# Shaping a nanobody against a KTSC domain-containing protein

The site on this target, a KTSC domain-containing protein from Hyphomicrobiales, posed a mixed chemical problem. Its helices and loops placed aromatic and aliphatic side chains beside charged and polar ones, so a binder had to cover greasy surface without depriving polar groups of partners. All structures and shifts in binding described here were computed, and none was checked by experiment.

Target sequence: MAAKSLVESRRAEGKCEEVLIHVRFSPNGLVNTIDKCPEKLSAQDWFYHLCYAAPRHYQVFAGGRGVFRMQRSYFEAILSQNPS

Starting nanobody: QVQLQESGGGLVQAGGSLRLSCAASGNVVSIIEMGWYRQAPGKERELVASILGITRTNYADSVKGRFTISRDNAKNTVYLQMNSLKPEDTAVYYCAAASLARWLLSPLGDSSFNYWGQGTQVTVSS

Predicted complex (target, then binder):
């Protein structure tokens, strides 16, 4: 399909991949596990920060699960991985 | 980069109240912690209040019960509500922010703030 060809062109010029951060909640509603949690932050603090930093990137799934889905460049901005 | 703009300073009588505001712009999604420092003439700059994320607050002992820090994420703004002001609260108040990357690299107990506002004067007359 034509959209597939355009994606291949953009890949050659740089990265446009998605980052997925899966979240699972305990029955009490607190975060049980969350992907890519930085070492010095609790899982709950990381979830709260992502809710602040990426509020429109969150999807809820059944079974006490969710995902933050965003472009890699957006996630890198959250992490400040491109220091000035 | 992140820019911080303070407002709300001024002259107030002892026992009065002021509310300081600090609006953040630029790469605000990278900010994990914000806070207020103050510096009186001839003294070292000291932490007044800080907020990590949205709920974890810390206060200097000298302001506990009188000052409240809060954060409005929709406006990328942190506030310092200052009640029961005393002449010894007279100082230049600075807004500060820490990016997540800087915060993660800093040793526990050390300041992680890497962005600073220009300061706003608060003067409490007796």
């Amino acid at each position: 399909m034509a959209a597939k060809s355009l994606v291949e062109s953009r890949r050659a010029e740089g990265k446009c991949e998605e980052v997925l951060i899966h979240v699972r909640f305990s029955p009490n509603g607190l975060v049980n596990t969350i992907d890519k949690c930085p070492e010095k932050l609790s899982a709950q603090d990381w979830f709260y920060h992502l809710c602040y930093a990426a509020p429109r990137h969150y999807q809820v799934f059944a079974g006490g699960r969710g995902v933050f889905r965003m472009q890699r460049s957006y996630f890198e901005a959250i992490l400040s991985q491109n220091p000035s | 980069q992140v820019q911080l703009q303070e407002s709300g300073g001024g002259l107030v009588q002892a026992g009065g109240s002021l509310r300081l505001s600090c609006a953040a712009s630029g790469n605000v999604v990278s900010i994990i912690e914000m806070g207020w420092y103050r510096q009186a003439p001839g003294k070292e700059r000291e932490l007044v209040a800080s907020i990590l994320g949205i709920t974890r607050t810390n206060y200097a002992d000298s302001v506990k019960g009188r000052f409240t820090i809060s954060r409005d994420n929709a406006k990328n703004t942190v506030y310092l509500q200052m009640n029961s002001l005393k002449p010894e609260d007279t100082a230049v108040y600075y807004c500060a922010a820490a990016s997540l990357a800087r915060w993660l690299l800093s040793p526990l107990g050390d300041s992680s703030f890497n962005y600073w506002g220009q300061g706003t004067q608060v003067t409490v007359s007796s």

Numbering runs sequentially along each chain rather than by an antibody scheme. Initially, the binder's CDR1 loop lay against target H49, A77 and I78, CDR2 reached target D45, and CDR3 covered target K40, L41 and W46. Every swap below was in the binder, and each variant was built on and compared with the current lead.

## 1. T55Y

Binder T55, in CDR2, had no steady target contact. A tyrosine there was predicted to leave binding about the same. Its ring rested on target Y48, apparently to little benefit, and the swap was not kept.

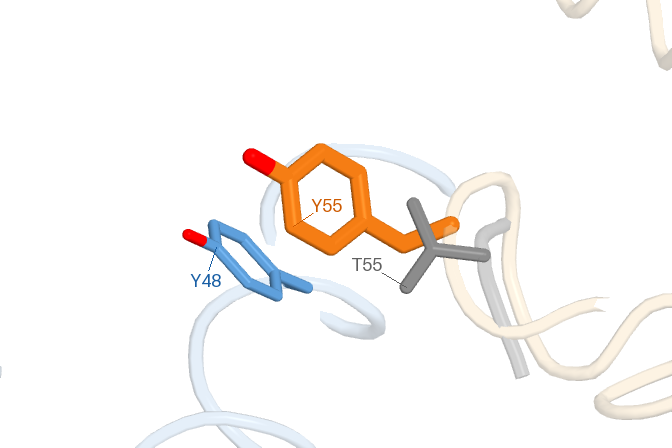
T55Y beside target Y48, with the old side chain gray, the new one orange and target residues blue. Dashes in these pictures mark polar contacts in a single prediction; only those that persist from model to model count as bonds in the text.

## 2. S30D/R56H

Binder S30 in CDR1 hydrogen-bonded to target S80, while R56 in CDR2 formed a salt bridge with target D45. Replacing both was predicted to weaken binding greatly. No reliable pose emerged. Losing the charge pair was a plausible cause, though the two swaps could not be separated.

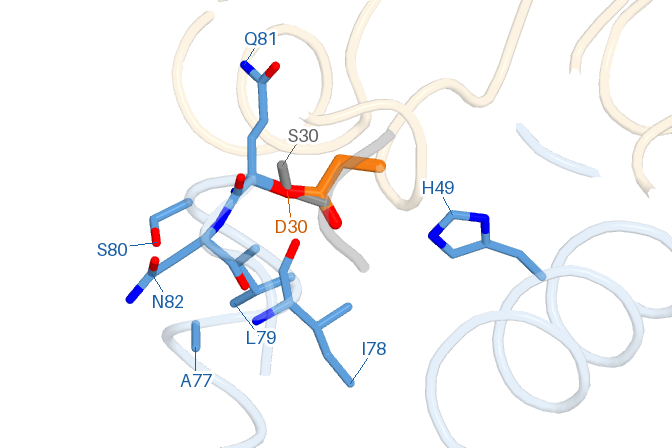
S30D near target H49, A77, I78 and S80.

## 3. S99N

In CDR3, binder S99 only grazed target S80. Asparagine was predicted to strengthen binding, and this variant became the current lead. N99 settled against target S80, which also gained a hydrogen bond with the backbone of binder L100. The longer side chain probably helped seat the loop.

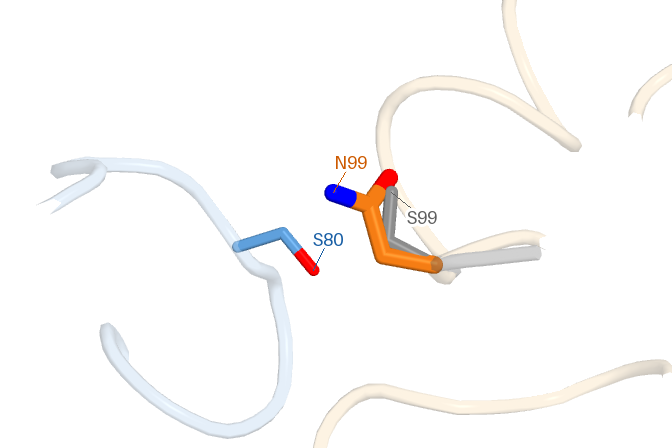
S99N beside target S80.

## 4. S30V/R56Y

Binder S30 now brushed target A77, I78 and S80, and binder R56 retained its salt bridge to target D45. This pair of swaps was predicted to weaken binding sharply. The variant could not be placed with confidence; removing a small hydroxyl side chain, a positive charge or both may have been responsible.

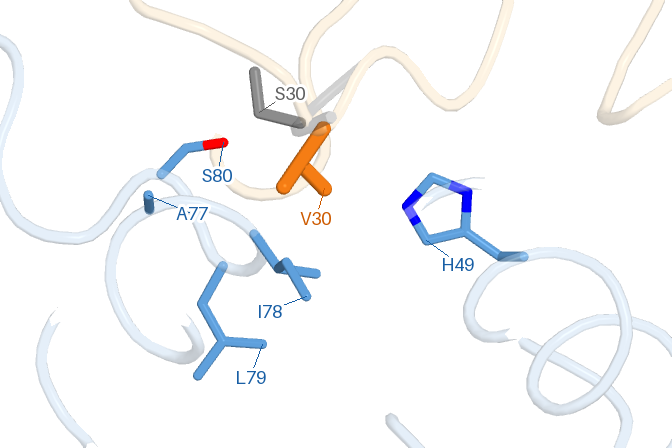
S30V laid onto the earlier design's pose, near target H49, A77, I78 and S80.

## 5. V29I

Binder V29 in CDR1 lay against target A53 and I78, its backbone hydrogen-bonded to target H49. The swap to isoleucine was predicted to strengthen binding and was carried forward. I29 kept those contacts and reached target Y74, suggesting that its extra carbon filled spare hydrophobic space. Binder A101 also gained a backbone hydrogen bond to target S80.

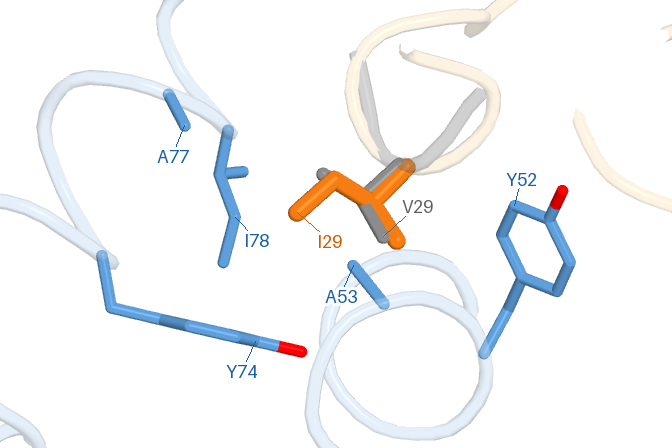
V29I among target A53, Y74, A77 and I78.

## 6. L52S

Binder L52 in CDR2 made only glancing contact with target L41 and D45. Serine was predicted to weaken binding greatly, and left no dependable pose. Such slight contacts did not explain the loss; the leucine may have supported the binder's own loop shape.

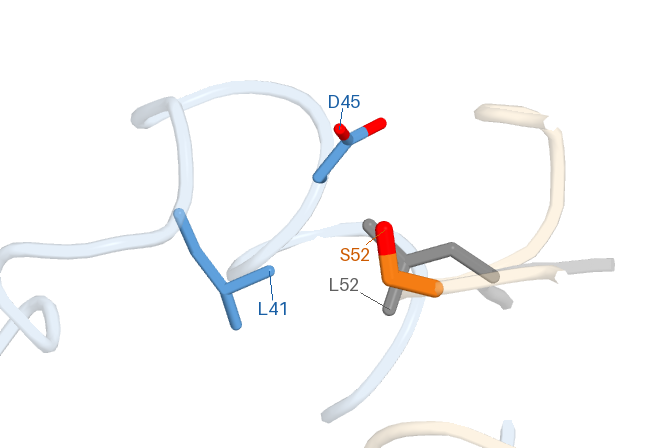
L52S near target L41 and D45.

## 7. L100I

Binder L100 in CDR3 pressed against target W46 and L79, with a backbone hydrogen bond to target S80. Predicted binding was essentially unchanged with isoleucine, so the current lead stayed. I100 kept the hydrogen bond but leaned on target H49 instead, and binder W103 lost its backbone bond to target K40. The site seemed to tolerate a different hydrophobic fit.

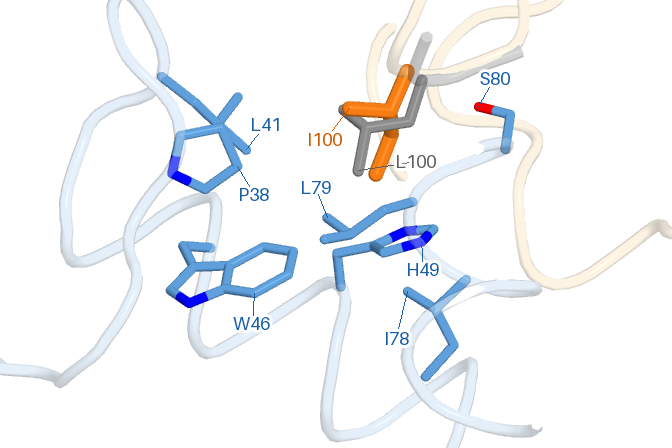
L100I among target W46, H49, L79 and S80.

## 8. I29P/L52D/A101P

Binder I29 and A101 made backbone hydrogen bonds to target H49 and S80, respectively, while binder L52 skimmed target L41 and D45. Together the swaps were predicted to weaken binding severely. Without a trustworthy pose, the cause remained uncertain. Proline restricts the backbone and lacks an amide hydrogen, and the new aspartate could have repelled target D45.

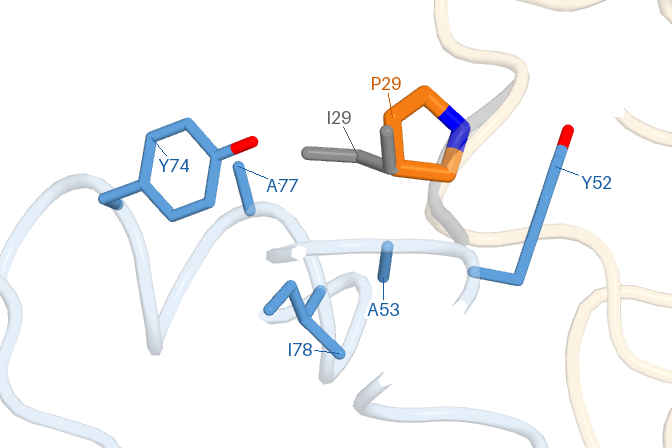
I29P laid onto the earlier design's pose, near target A53, Y74 and I78.

## 9. V28A/T55S/L100I

The backbone of binder V28 hydrogen-bonded to target Y52, binder T55 grazed target D45 and Y48, and binder L100 contacted target W46 and L79. The combination was predicted to weaken binding. A28 kept its bond, S55 brushed only target D45, and I100 lay against target I78 and L79. Binder positions 100 and 101 both lost backbone bonds to target S80, a possible cause that could not be assigned to one swap.

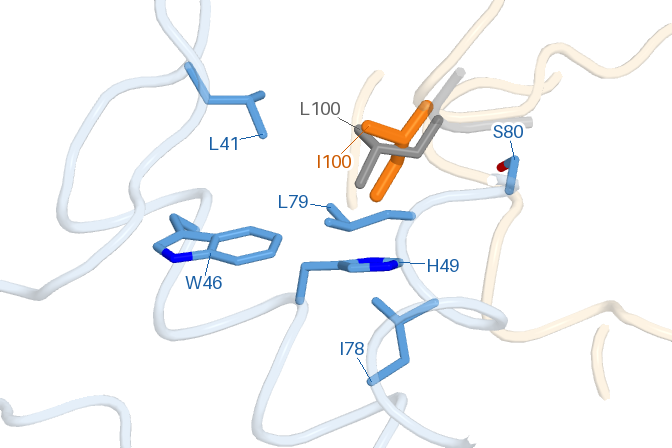
L100I near target W46, I78, L79 and S80.

## 10. W103Y/L105S

In CDR3, binder W103 covered target K40 and L41 and bonded to K40 through its backbone; binder L105 had no steady contact. These swaps were predicted to strengthen binding, and both entered the current lead. Y103 retained the backbone bond and the contact with target L41, S105 grazed target K40, and binder L100 reached target I78. A smaller ring or one less exposed leucine may have let the loop settle better.

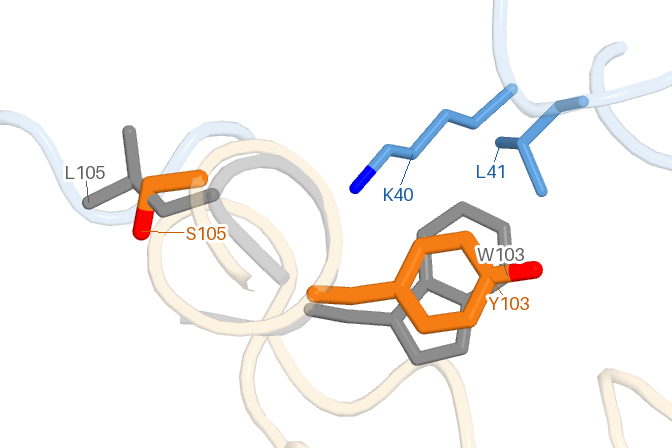
W103Y/L105S beside target K40 and L41.

## 11. I29T/S30D

Binder I29 nestled among target A53, Y74 and I78, and binder S30 rested on target S80. Making both more polar was predicted to weaken binding greatly. D30 hydrogen-bonded to target S80, but T29 lost the hydrophobic packing and the backbone bond to target H49. Binder N27 and A101 also lost hydrogen bonds. The new polar contact probably could not repay a loosened CDR1.

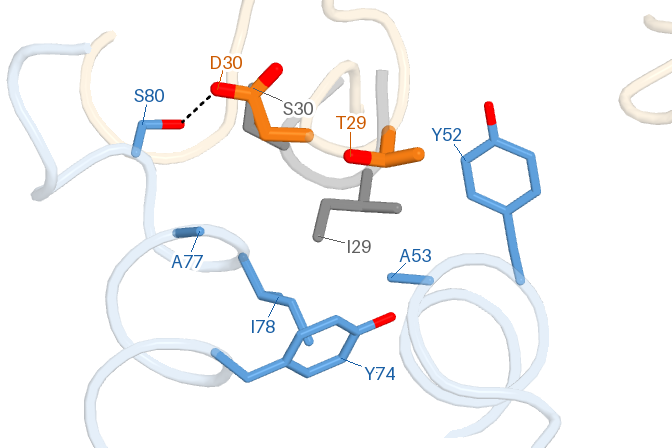
I29T/S30D near target A53, Y74, I78 and S80.

## 12. I31V/G53A/T55Y

Binder I31 lightly touched target H49 and Y52, binder G53 had no steady contact, and binder T55 skimmed target D45. The three swaps were predicted to strengthen binding and were all kept. Binder A53 met target D45, while Y55 hydrogen-bonded to that aspartate and lay against it and target Y48. Binder I54 gained packing with target Y48 and Y52, although binder V28 lost its bond to the latter and V31 remained peripheral. Since T55Y alone had been neutral, any benefit from the tyrosine likely depended on its surroundings.

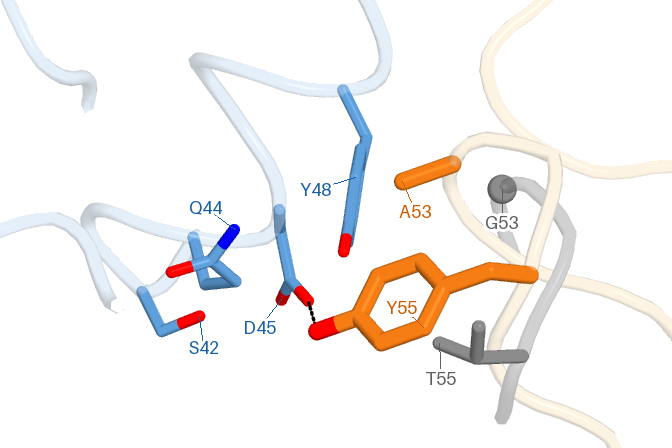
T55Y and G53A near target S42, Q44, D45 and Y48.

## 13. S30V

Binder S30 still sat against target S80. On its own, valine was predicted to weaken binding. V30 only brushed target A77, I78 and S80; binder N27 lost its hydrogen bond to target A77, and binder N99 and A101 lost interactions with target S80. The branched side chain probably fitted poorly where CDR1 and CDR3 converged.

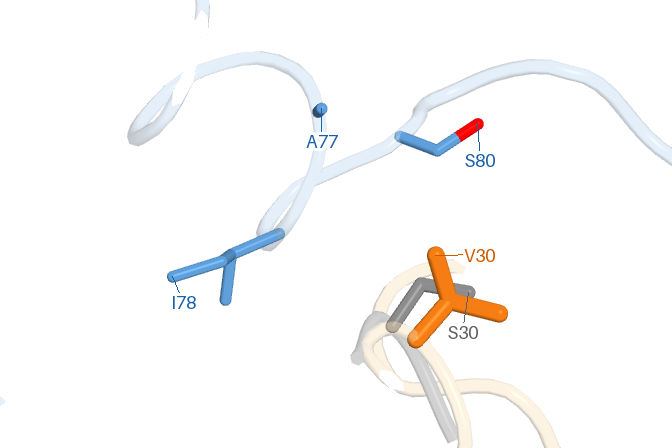
S30V beside target A77, I78 and S80.

## 14. A53L/I54F/Y55L

Binder A53, I54 and Y55 together covered target D45, Y48 and Y52. Replacing all three was predicted to weaken binding. L53 reached target D45 and H49, but F54 and L55 made no steady contact. The lost packing and tyrosine hydrogen bond likely outweighed the gains.

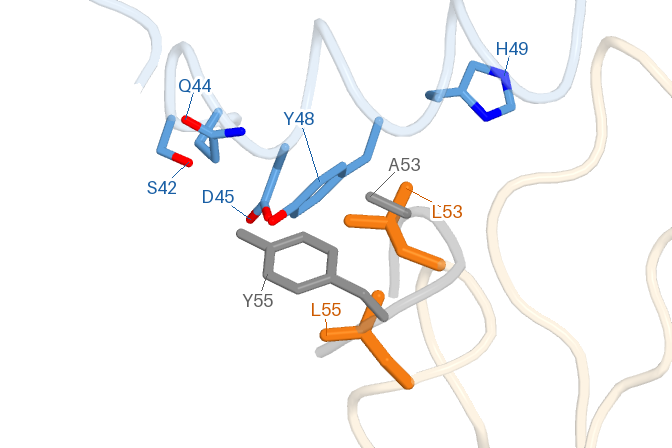
Y55L and A53L near target D45, Y48 and H49.

## 15. L104P

Binder L104 in CDR3 leaned on target P38. With proline, binding was predicted to weaken. P104 merely grazed target K40, and binder A101 and S106 lost their backbone bonds, although binder N99 gained a hydrogen bond to target S80. Proline may have both shortened the hydrophobic reach and bent the loop.

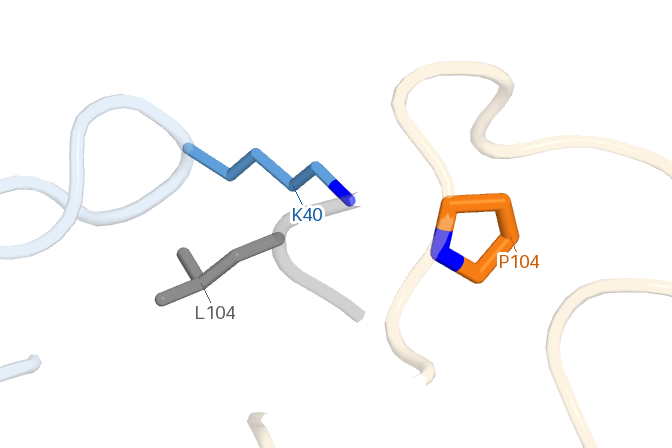
L104P beside target K40, with the old binder laid onto the new pose.

## 16. Y55D/R56H/A101L

Binder Y55 and R56 held target D45 through a hydrogen bond and a salt bridge, while the backbone of binder A101 bonded to target S80. This set of swaps was predicted to weaken binding. D55 put a negative charge beside target D45, H56 offered a hydrogen bond in place of the salt bridge, and L101 touched target S80 without the backbone bond. Poorer charge pairing probably contributed.

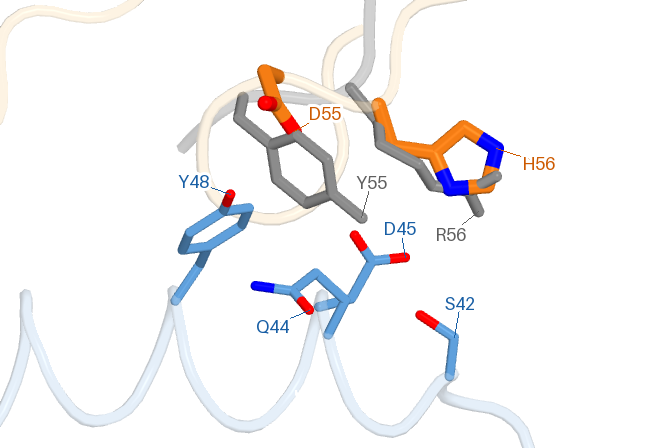
Y55D and R56H near target S42, Q44, D45 and Y48.

## The resulting design

Variant 12 was the best overall, carrying V29I/I31V/G53A/T55Y/S99N/W103Y/L105S. Together these swaps were predicted to strengthen binding greatly over the start, and the interface was modelled with confidence.

Final nanobody: QVQLQESGGGLVQAGGSLRLSCAASGNVISVIEMGWYRQAPGKERELVASILAIYRTNYADSVKGRFTISRDNAKNTVYLQMNSLKPEDTAVYYCAAANLARYLSSPLGDSSFNYWGQGTQVTVSS

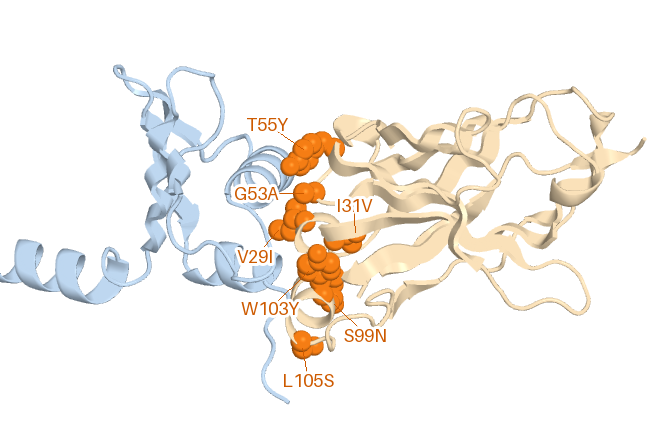
The whole final complex, with the target pale blue, the binder pale orange and side chains that differ from the start as orange spheres.

## What this target wanted from a binder

In CDR1, the predictions favored isoleucine at binder position 29, filling the patch formed by target A53, Y74 and I78, next to a small serine at binder position 30.

In CDR2, they favored alanine, isoleucine and tyrosine at binder positions 53 to 55, spread over target D45, Y48 and Y52. Binder R56 supplied a countercharge to target D45, though it was never swapped alone. Binder L52 mattered despite scant contact.

In CDR3, they favored binder N99 against target S80, an aliphatic side chain at binder position 100, and binder L104 against target P38. Binder Y103 and S105 were favored as a pair, within a loop whose backbone bonded to target K40 and S80.

The predictions disfavored valine at binder position 30, serine at 52 and proline at 104. Less certainly, because the swaps came in groups, they also argued against threonine at 29, aspartate at 30, prolines at 29 and 101, and negative charge near target D45.